User: The target is a bacterial Rdx family protein.

Target sequence: MNEIVINYCKPCGYIKQATKAAELLKNELGIEAELMPGKGGIFNITVNGEIVAKRTRYGFPQDEEILKGVSGKINNQKNL

Starting nanobody, numbered sequentially: QVQLQESGGGLVQAGGSLRLSCAASGNIDSLFAMGWYRQAPGKERELVASINVVDVTNYADSVKGRFTISRDNAKNTVYLQMNSLKPEDTAVYYCAAVSFSGAGYGSKGLERADYWGQGTQVTVSS

Here is the predicted structure of the unmutated complex.
């Protein structure tokens, strides 16, 4: 089973973006992601510890980046 | 751009089977999901079946248990196996696909489509 974690800055209020990302992954890929509260402006999504999408100075990752990043890692492990 | 080409349609008696194929070409790495819609005369086009890049499938209630969607990643092709066909399955069947940018909104990946095939006629005689 793949471990999908959404790390987010709780004091920054990023739970809103984390919840939206978790709903996206559930609705489109059938995946239950773990929400992991943190601090320091963090927002990233990991698959088995590897970051596949993250917030940058240009903003939060878009739905396309999240879906492509997560599904790509799942498919690679599925094929190996 | 992505091109979709259907094949496998035809005339079959009720209770029979057909297998539809849809081959995708072009920028196929952009595709999140593929599947089929159908449109019967005088009716609105409806989603029949879909499959996405992680093999999540969805079926219309009217075809569950009779139709099976599958994909062959090496050939960029999806298949619709249609068993126990009924006259009400008579329609033009359209291959459809959605890109990653078109996914979302709890649709399971194909309630909107960015690309369409030309359609293939399926006729089920009584």
């Amino acid at each position: 089973m793949n471990e999908i974690v959404i790390n987010y800055c709780k004091p920054c209020g990023y739970i809103k973006q984390a919840t939206k990302a978790a709903e996206l992954l559930k609705n489109e890929l059938g995946i239950e992601a773990e929400l992991m509260p943190g601090k320091g402006g963090i927002f990233n999504i990991t698959v088995n510890g590897e970051i596949v999408a993250k917030r940058t100075r240009y903003g939060f990752p878009q739905d396309e980046e999240i879906l492509k990043g997560v599904s790509g890692k799942i498919n690679n492990q599925k094929n190996l | 751009q992505v091109q979709l080409q259907e094949s496998g349609g035809g005339l079959v008696q009720a209770g029979g089977s057909l297998r539809l194929s849809c081959a995708a070409s072009g920028n196929i790495d952009s595709l999140f999901a593929m599947g089929w819609y159908r449109q019967a005369p005088g009716k609105e086009r409806e989603l029949v079946a879909s499959i996405n890049v992680v093999d999540v499938t969805n079926y219309a209630d009217s075809v569950k248990g009779r139709f099976t969607i599958s994909r062959d990643n090496a050939k960029n092709t999806v298949y619709l196996q249609m068993n126990s066909l009924k006259p009400e399955d008579t329609a033009v069947y359209y291959c459809a696909a959605v890109s990653f940018s078109g996914a979302g909104y709890g649709s399971k990946g194909l309630e909107r489509a960015d690309y369409w095939g030309q359609g293939t006629q399926v006729t089920v005689s009584s």

Model: All structures and binding outcomes here are computed, not measured in experiments.

User: The binder's Asp55 in CDR2 forms a salt bridge with target Lys78, and its Ala103 in CDR3 grazes target Glu28 and Leu67. Is D55E with A103G likely to hurt the interaction?

Model: No, it probably stays the same, so the starting design remains the reference. Neither new residue keeps a steady contact. New packing by binder Val56 and Tyr105 may offset the lost bridge.

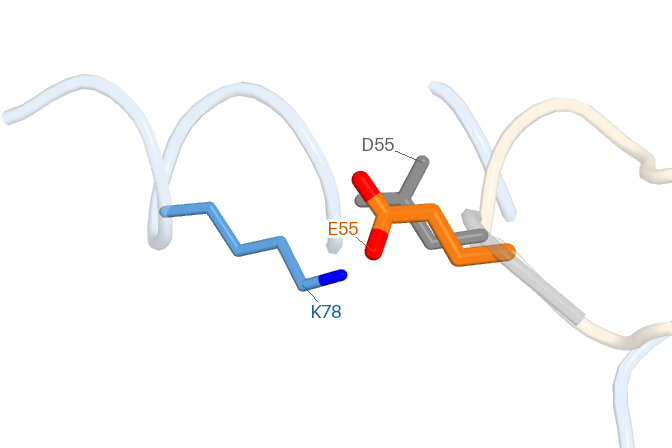
D55E near target Lys78, with the old side chain gray, the new one orange and target residues blue. The close-ups each come from a single predicted structure, whose polar contacts are dashed; some don't hold up in repeat predictions, and the text doesn't count them.

User: In CDR1, Asp29 brushes target Lys68, and Phe32 rests on target Glu28 and Leu29. Does D29E with F32S leave binding intact?

Model: No, predicted binding is impaired, and no reliable pose emerges. Serine may be too small and polar to cover that leucine, though either mutation could be responsible.

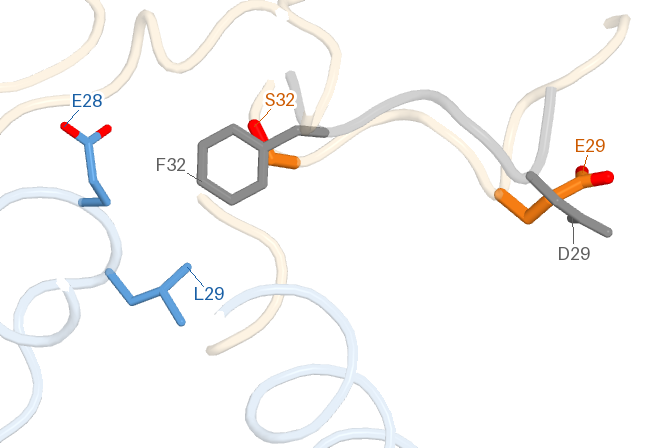
F32S and D29E, with target Glu28 and Leu29.

User: In CDR3, Gly104's backbone hydrogen-bonds to target Glu28, which Tyr105 skims. Does G104A with Y105R strengthen or weaken the complex?

Model: Neither, by prediction. Ala104 packs against target Asp63 and Glu64, while Arg105 finds no steady partner. The new packing may balance the loop's lost backbone bonds to Glu28.

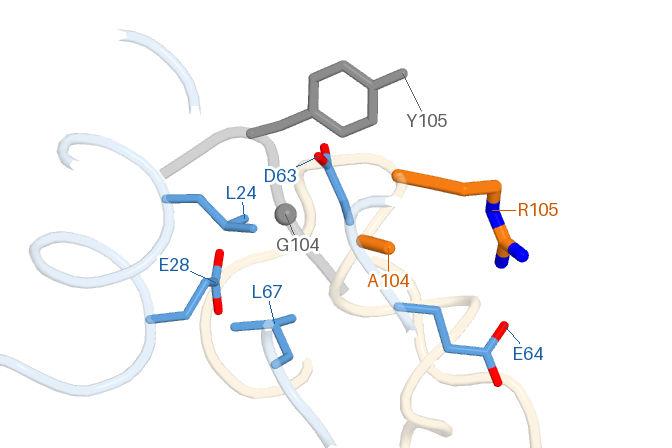
G104A and Y105R, with target Glu28, Asp63 and Glu64.

User: CDR3's Phe100 lies against target Glu64, Leu67 and Lys68, and Lys108 grazes target Asn27 and Glu28. Is F100Y with K108I likely to hurt?

Model: No, little change is predicted. Tyr100 keeps the ring's packing and adds a hydrogen bond to target Ser71, while Ile108 stays peripheral. Binder Gly106 and Gly109 lose their bonds to Glu28, perhaps cancelling the gain.

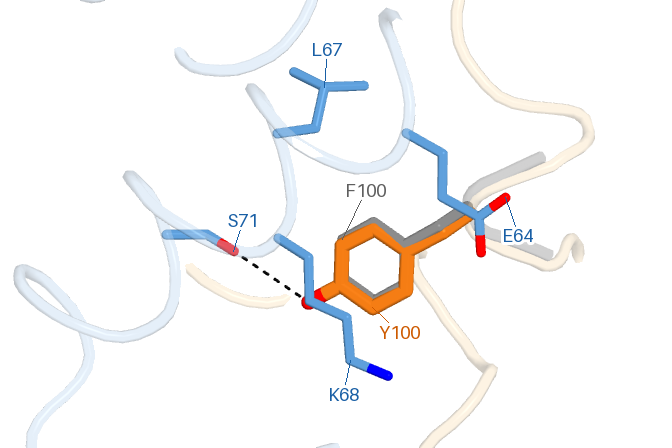
F100Y, with target Glu64, Leu67, Lys68 and Ser71.

User: Ser101 in CDR3 only brushes target Glu64. Does S101A, together with K108L at the lightly touching lysine, leave binding intact?

Model: Yes, and predicted binding improves, making this candidate the reference. Both new residues still make only glancing contact. The pose shifts and binder Gly104 and Gly109 release target Glu28, so the contacts don't explain the gain.

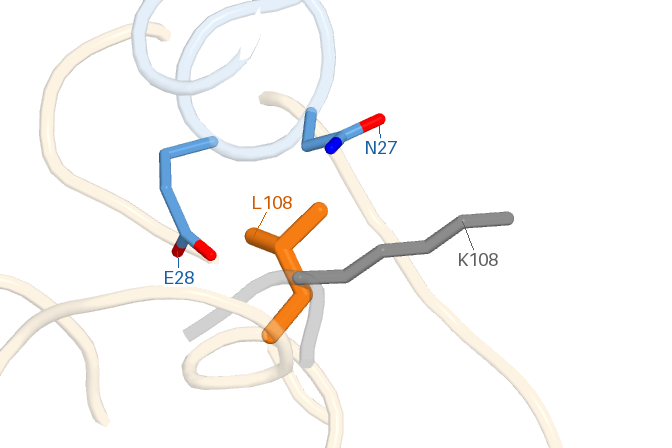
K108L, with target Asn27 and Glu28.

User: CDR1's Met34 skims target Leu80, and Phe100 still covers target Glu64, Leu67 and Lys68. Does M34F with F100L strengthen or weaken the complex?

Model: It is predicted to weaken it greatly, leaving no dependable pose. Leucine may lack the broad face that phenylalanine and tyrosine offer that helix, or the bulkier Phe34 may disturb the nanobody's core.

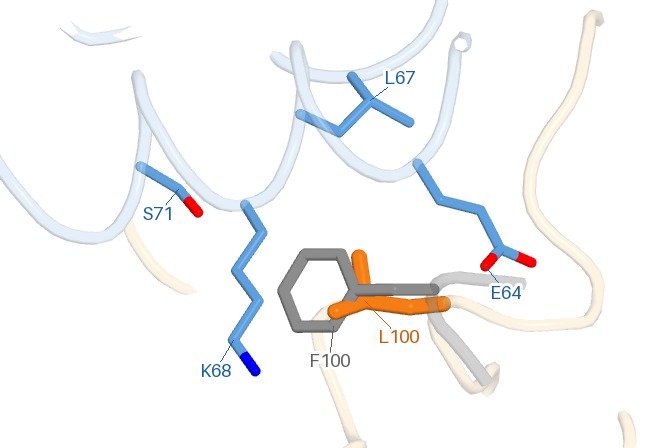
F100L, with target Glu64, Leu67, Lys68 and Ser71.

User: Is F32H alone likely to hurt, replacing the ring that rests on target Glu28 and Leu29?

Model: Yes, it likely hurts badly, and the model cannot place the binder reliably. Histidine keeps a ring but is polar, which suggests this spot needs a hydrophobic side chain.

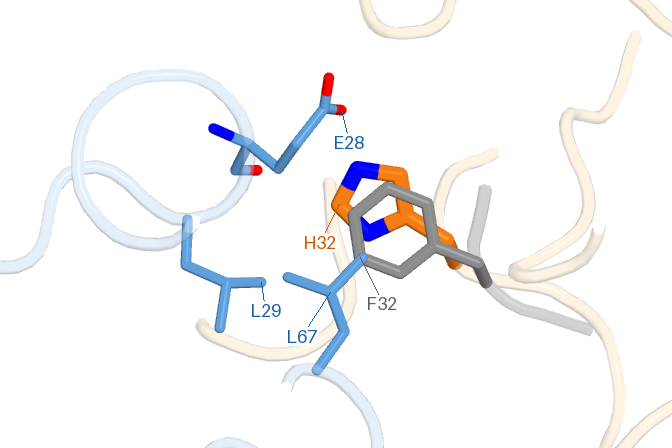
F32H, with target Glu28, Leu29 and Leu67.

User: Ala103 now grazes target Asp63 and Leu67, and CDR3's Ser107 bonds through its backbone to target Glu28. Does A103Y with S107H leave binding intact?

Model: No, predicted binding suffers and the pose becomes uncertain. Either ring could crowd a loop that lies close to the target.

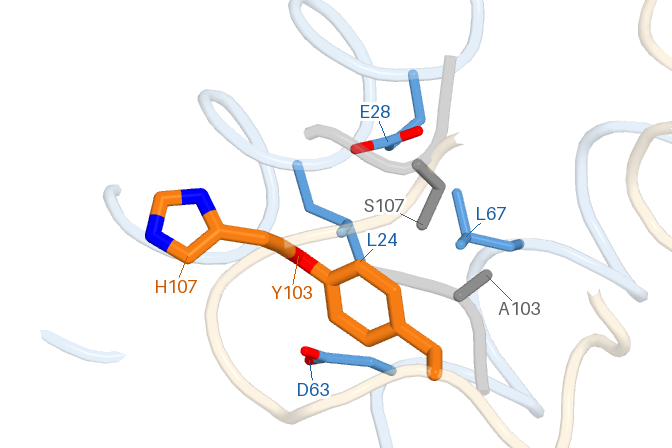
A103Y and S107H, with target Glu28, Asp63 and Leu67.

User: CDR2's Val53 packs against target Leu80, and Ala101 brushes target Glu64. Does V53Y with A101Y strengthen or weaken the complex?

Model: Neither, in the prediction, and the reference stays. The binder takes a different pose, with Tyr53 against target Lys54, Thr56 and Glu65, hydrogen-bonding to Glu65 and the Lys54 backbone. Tyr101 meets target Tyr58. This says little about how tyrosines fit the original site.

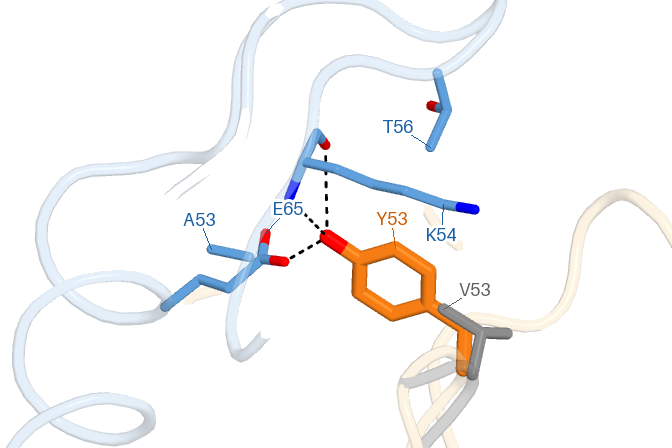
V53Y with target Lys54, Thr56 and Glu65, the old binder overlaid on the new pose.

User: Is S107D likely to hurt, given that the serine's backbone bonds to target Glu28?

Model: Yes, it likely does, and no trustworthy pose results. A negative charge beside the glutamate probably repels it.

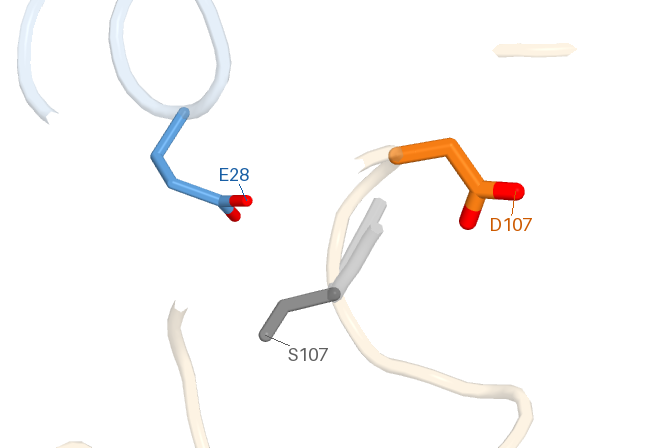
S107D near target Glu28, the variant overlaid on the earlier design's pose.

User: Phe32 sits on target Glu28 and Leu29, while Tyr105 now leans on target Asn27 and bonds to Glu28 through its backbone. Does F32I with Y105H leave binding intact?

Model: Yes, and it improves predicted binding, so this becomes the reference. Ile32 packs on target Leu29 and Leu67, and His105 keeps the backbone bond. As the pose shifts, binder Asn52 bonds to the Leu29 backbone, Asp55 bridges to target Lys78, and Gly104 regains Glu28. Isoleucine plausibly suits the two leucines, but neither mutation can take sole credit.

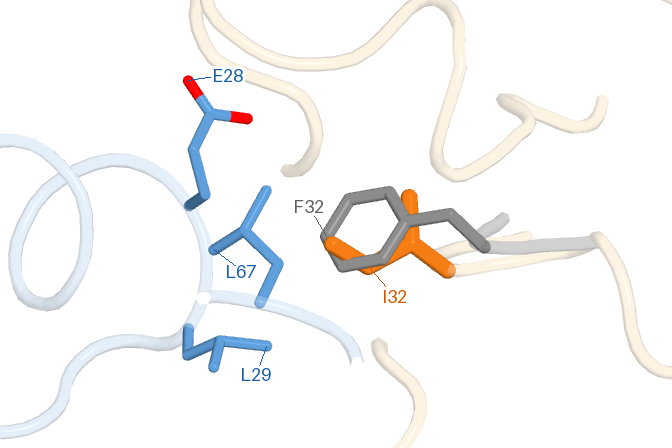
F32I, with target Glu28, Leu29 and Leu67.

User: Ile32 lies against those leucines, and CDR3's Gly106 makes a backbone bond to target Glu28. Does I32H with G106Y strengthen or weaken the complex?

Model: It weakens the modelled complex sharply, with no reliable pose. Histidine at 32 already fares badly alone, so the effect of Tyr106 is unclear.

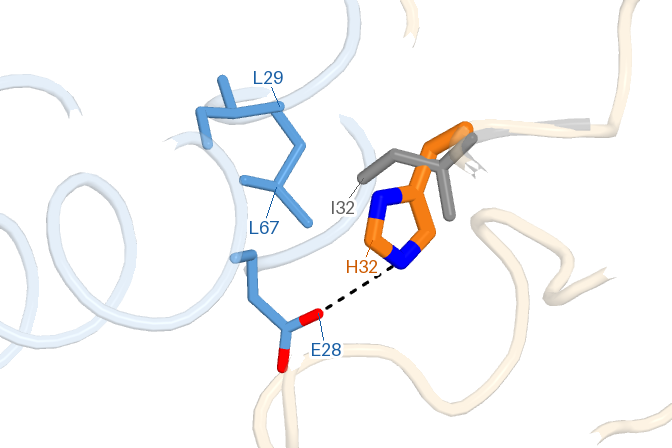
I32H, with target Glu28, Leu29 and Leu67.

User: Is I32L likely to hurt at that same contact with target Leu29 and Leu67?

Model: No, the interaction probably stays the same, and the reference keeps Ile32. Leucine touches both residues and target Glu28 only lightly, but its hydrophobic character seems to suffice.

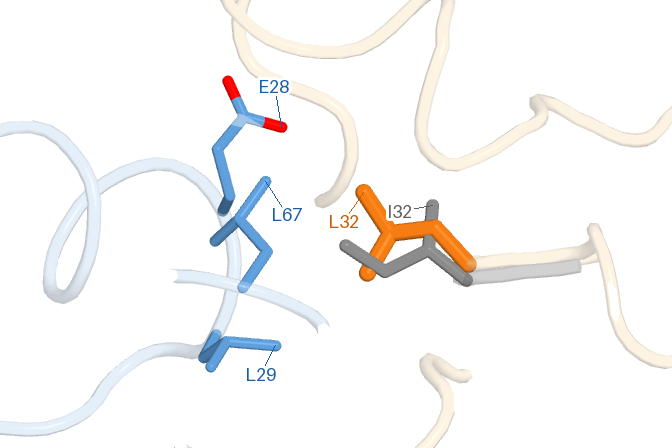
I32L, with target Glu28, Leu29 and Leu67.

User: Leu108 just grazes target Glu28. Does L108K, restoring the original lysine, leave binding intact?

Model: Yes, and predicted binding improves, giving a new reference. Lys108 packs on target Asn27, and binder Arg112 forms a salt bridge with Glu28, while binder Asn52, His105 and Gly106 lose hydrogen bonds to that residue. Positive charge may suit this acidic area, though the earlier gain with S101A and K108L suggests that context matters.

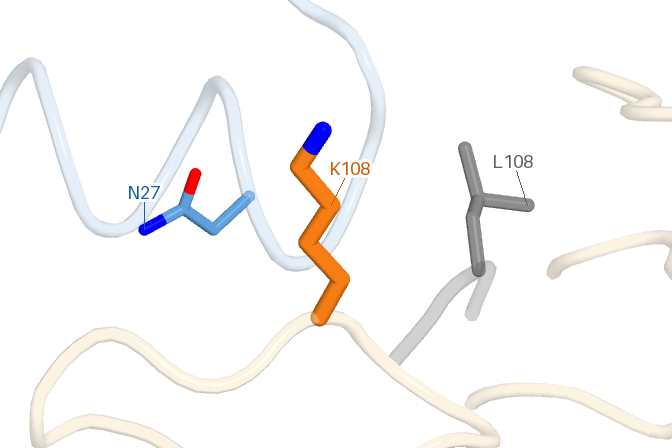
L108K with target Asn27, the old binder overlaid on the new pose.

User: Gly104 now skims target Leu24, Glu28 and Asp63. Does G104Y strengthen or weaken the complex?

Model: It is predicted to weaken it greatly. Tyr104 packs on target Asp63 and Glu64, as alanine does, but binder Lys108 comes off target Asn27. The large ring probably displaces the loop.

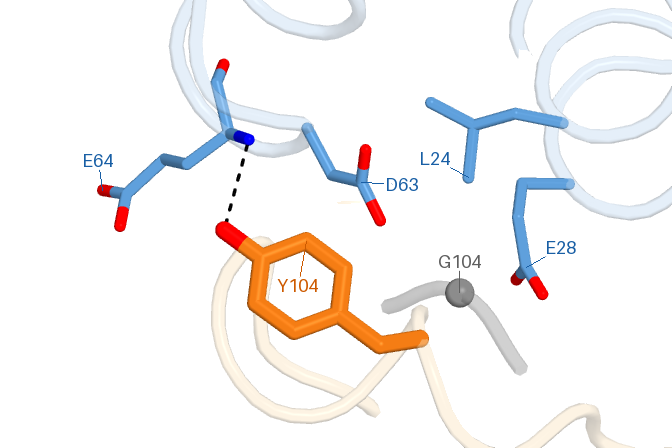
G104Y, with target Leu24, Glu28, Asp63 and Glu64.

User: Ile32 contacts target Leu29 and Leu67, and CDR2's Asn52 packs on Leu29 and bonds to its backbone. Is I32R with N52V likely to hurt?

Model: Yes, it likely hurts badly. Arg32 leaves the leucines for a salt bridge and hydrogen bond with target Glu28. Val52 still packs on Leu29, but its side chain cannot hydrogen-bond. Binder Val54, Ala103 and Lys108 also lose packing, and the new bridge apparently cannot repay all this.

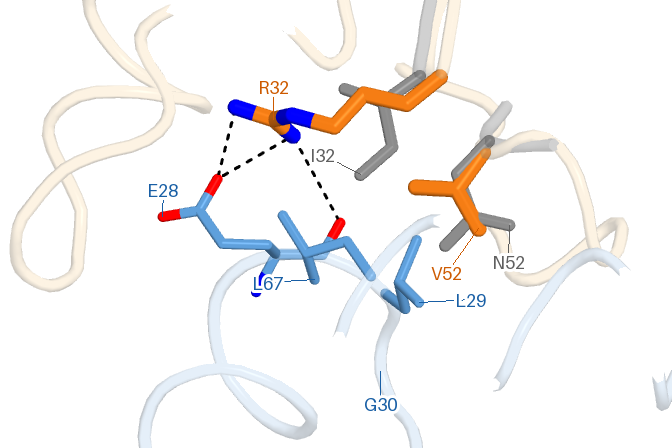
I32R and N52V, with target Glu28, Leu29 and Leu67.

User: Gly104 lightly touches target Leu24, Glu28 and Asp63, while CDR3's Asp114 has no steady contact. Does G104A with D114E leave binding intact?

Model: Yes, and predicted binding improves, so this candidate becomes the reference. Ala104 packs on target Asp63 and Glu64, and Glu114 makes no steady contact. Binder Ser107 and Lys108 gain hydrogen bonds to Glu28, while the Arg112 bridge and the packing on target Asn27 disappear. A methyl may settle the loop without crowding it, but G104A with Y105R brings no predicted gain, so the credit is uncertain.

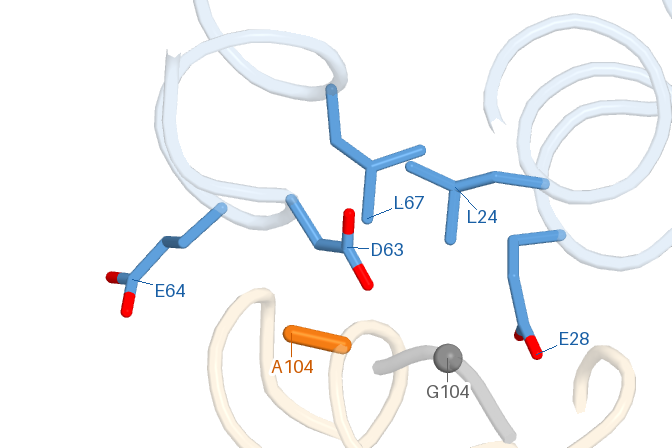
G104A, with target Glu28, Asp63 and Glu64.

User: CDR3's Gly109 bonds through its backbone to target Glu28. Does G109T strengthen or weaken the complex?

Model: It weakens the modelled complex. Thr109 bonds to the Glu28 backbone, but binder Ser107 loses its hold on that residue. The loop may need glycine's flexibility here.

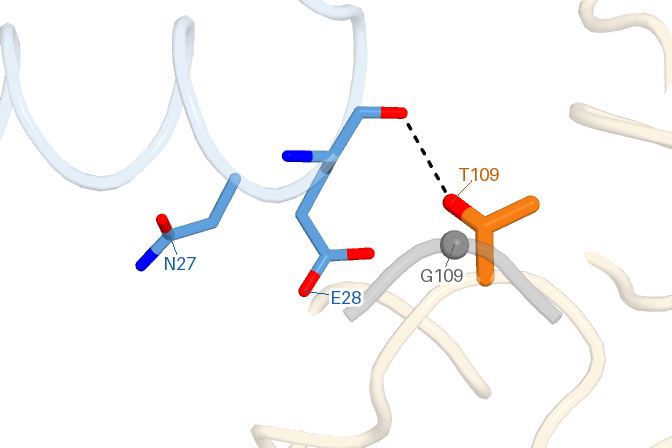
G109T, with target Asn27 and Glu28.

User: Gly106 now only brushes target Glu28, and Gly109 still bonds to it. Is G106H with G109Y likely to hurt?

Model: Yes, it likely hurts severely. His106 has no steady contact, Tyr109 merely grazes target Asn27, and binder Ser107 and Lys108 both release Glu28. The rings probably keep the loop from wrapping around the glutamate.

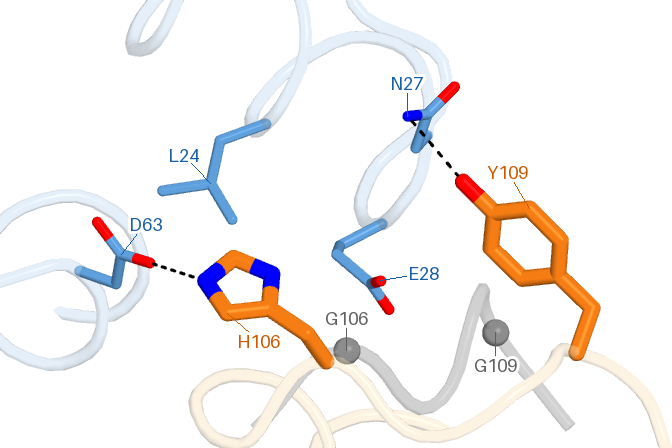
G109Y and G106H with target Asn27 and Glu28, the old binder overlaid on the new pose.

User: Which design is best overall?

Model: The one carrying F32I, S101A, G104A, Y105H and D114E. It has a confidently modelled interface and is predicted to bind far better than the start.

Its sequence is: QVQLQESGGGLVQAGGSLRLSCAASGNIDSLIAMGWYRQAPGKERELVASINVVDVTNYADSVKGRFTISRDNAKNTVYLQMNSLKPEDTAVYYCAAVSFAGAAHGSKGLERAEYWGQGTQVTVSS

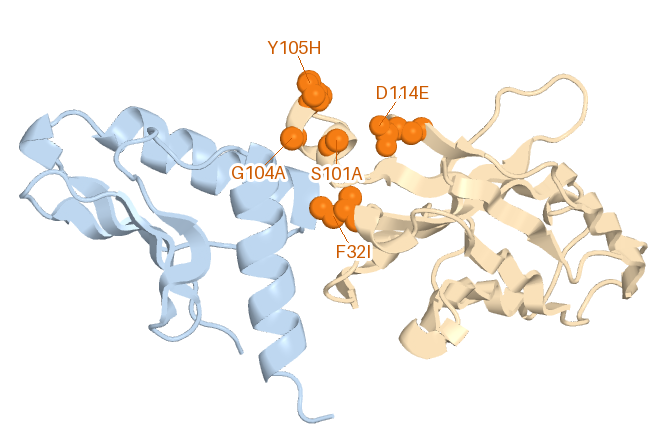
The final complex, with the target pale blue, the binder pale orange and side chains that differ from the start as orange spheres.

User: What does this target want from a binder?

Model: The predictions favor hydrophobic cover for target Leu29 and Leu67. Binder position 32 supplies it with isoleucine, leucine or phenylalanine, while candidates with serine, histidine or arginine there fare worse. An aromatic ring at binder position 100 suits target Glu64, Leu67 and Lys68.

In CDR2, Asn52 bonds to the target's Leu29 backbone, Val53's backbone bonds to target Asn75, and Val54 packs on target Leu29, Ser71 and Ile74. Asp55 bridges to target Lys78, although that bridge appears dispensable.

Target Glu28 is held by the backbone of binder Ser107, Lys108 and Gly109, helped by the serine's hydroxyl. The predictions favor keeping this loop compact, with alanine or glycine at 103 and 104 and glycine at 106 and 109. They argue against rings at those positions, threonine at 109 and a negative charge at 107.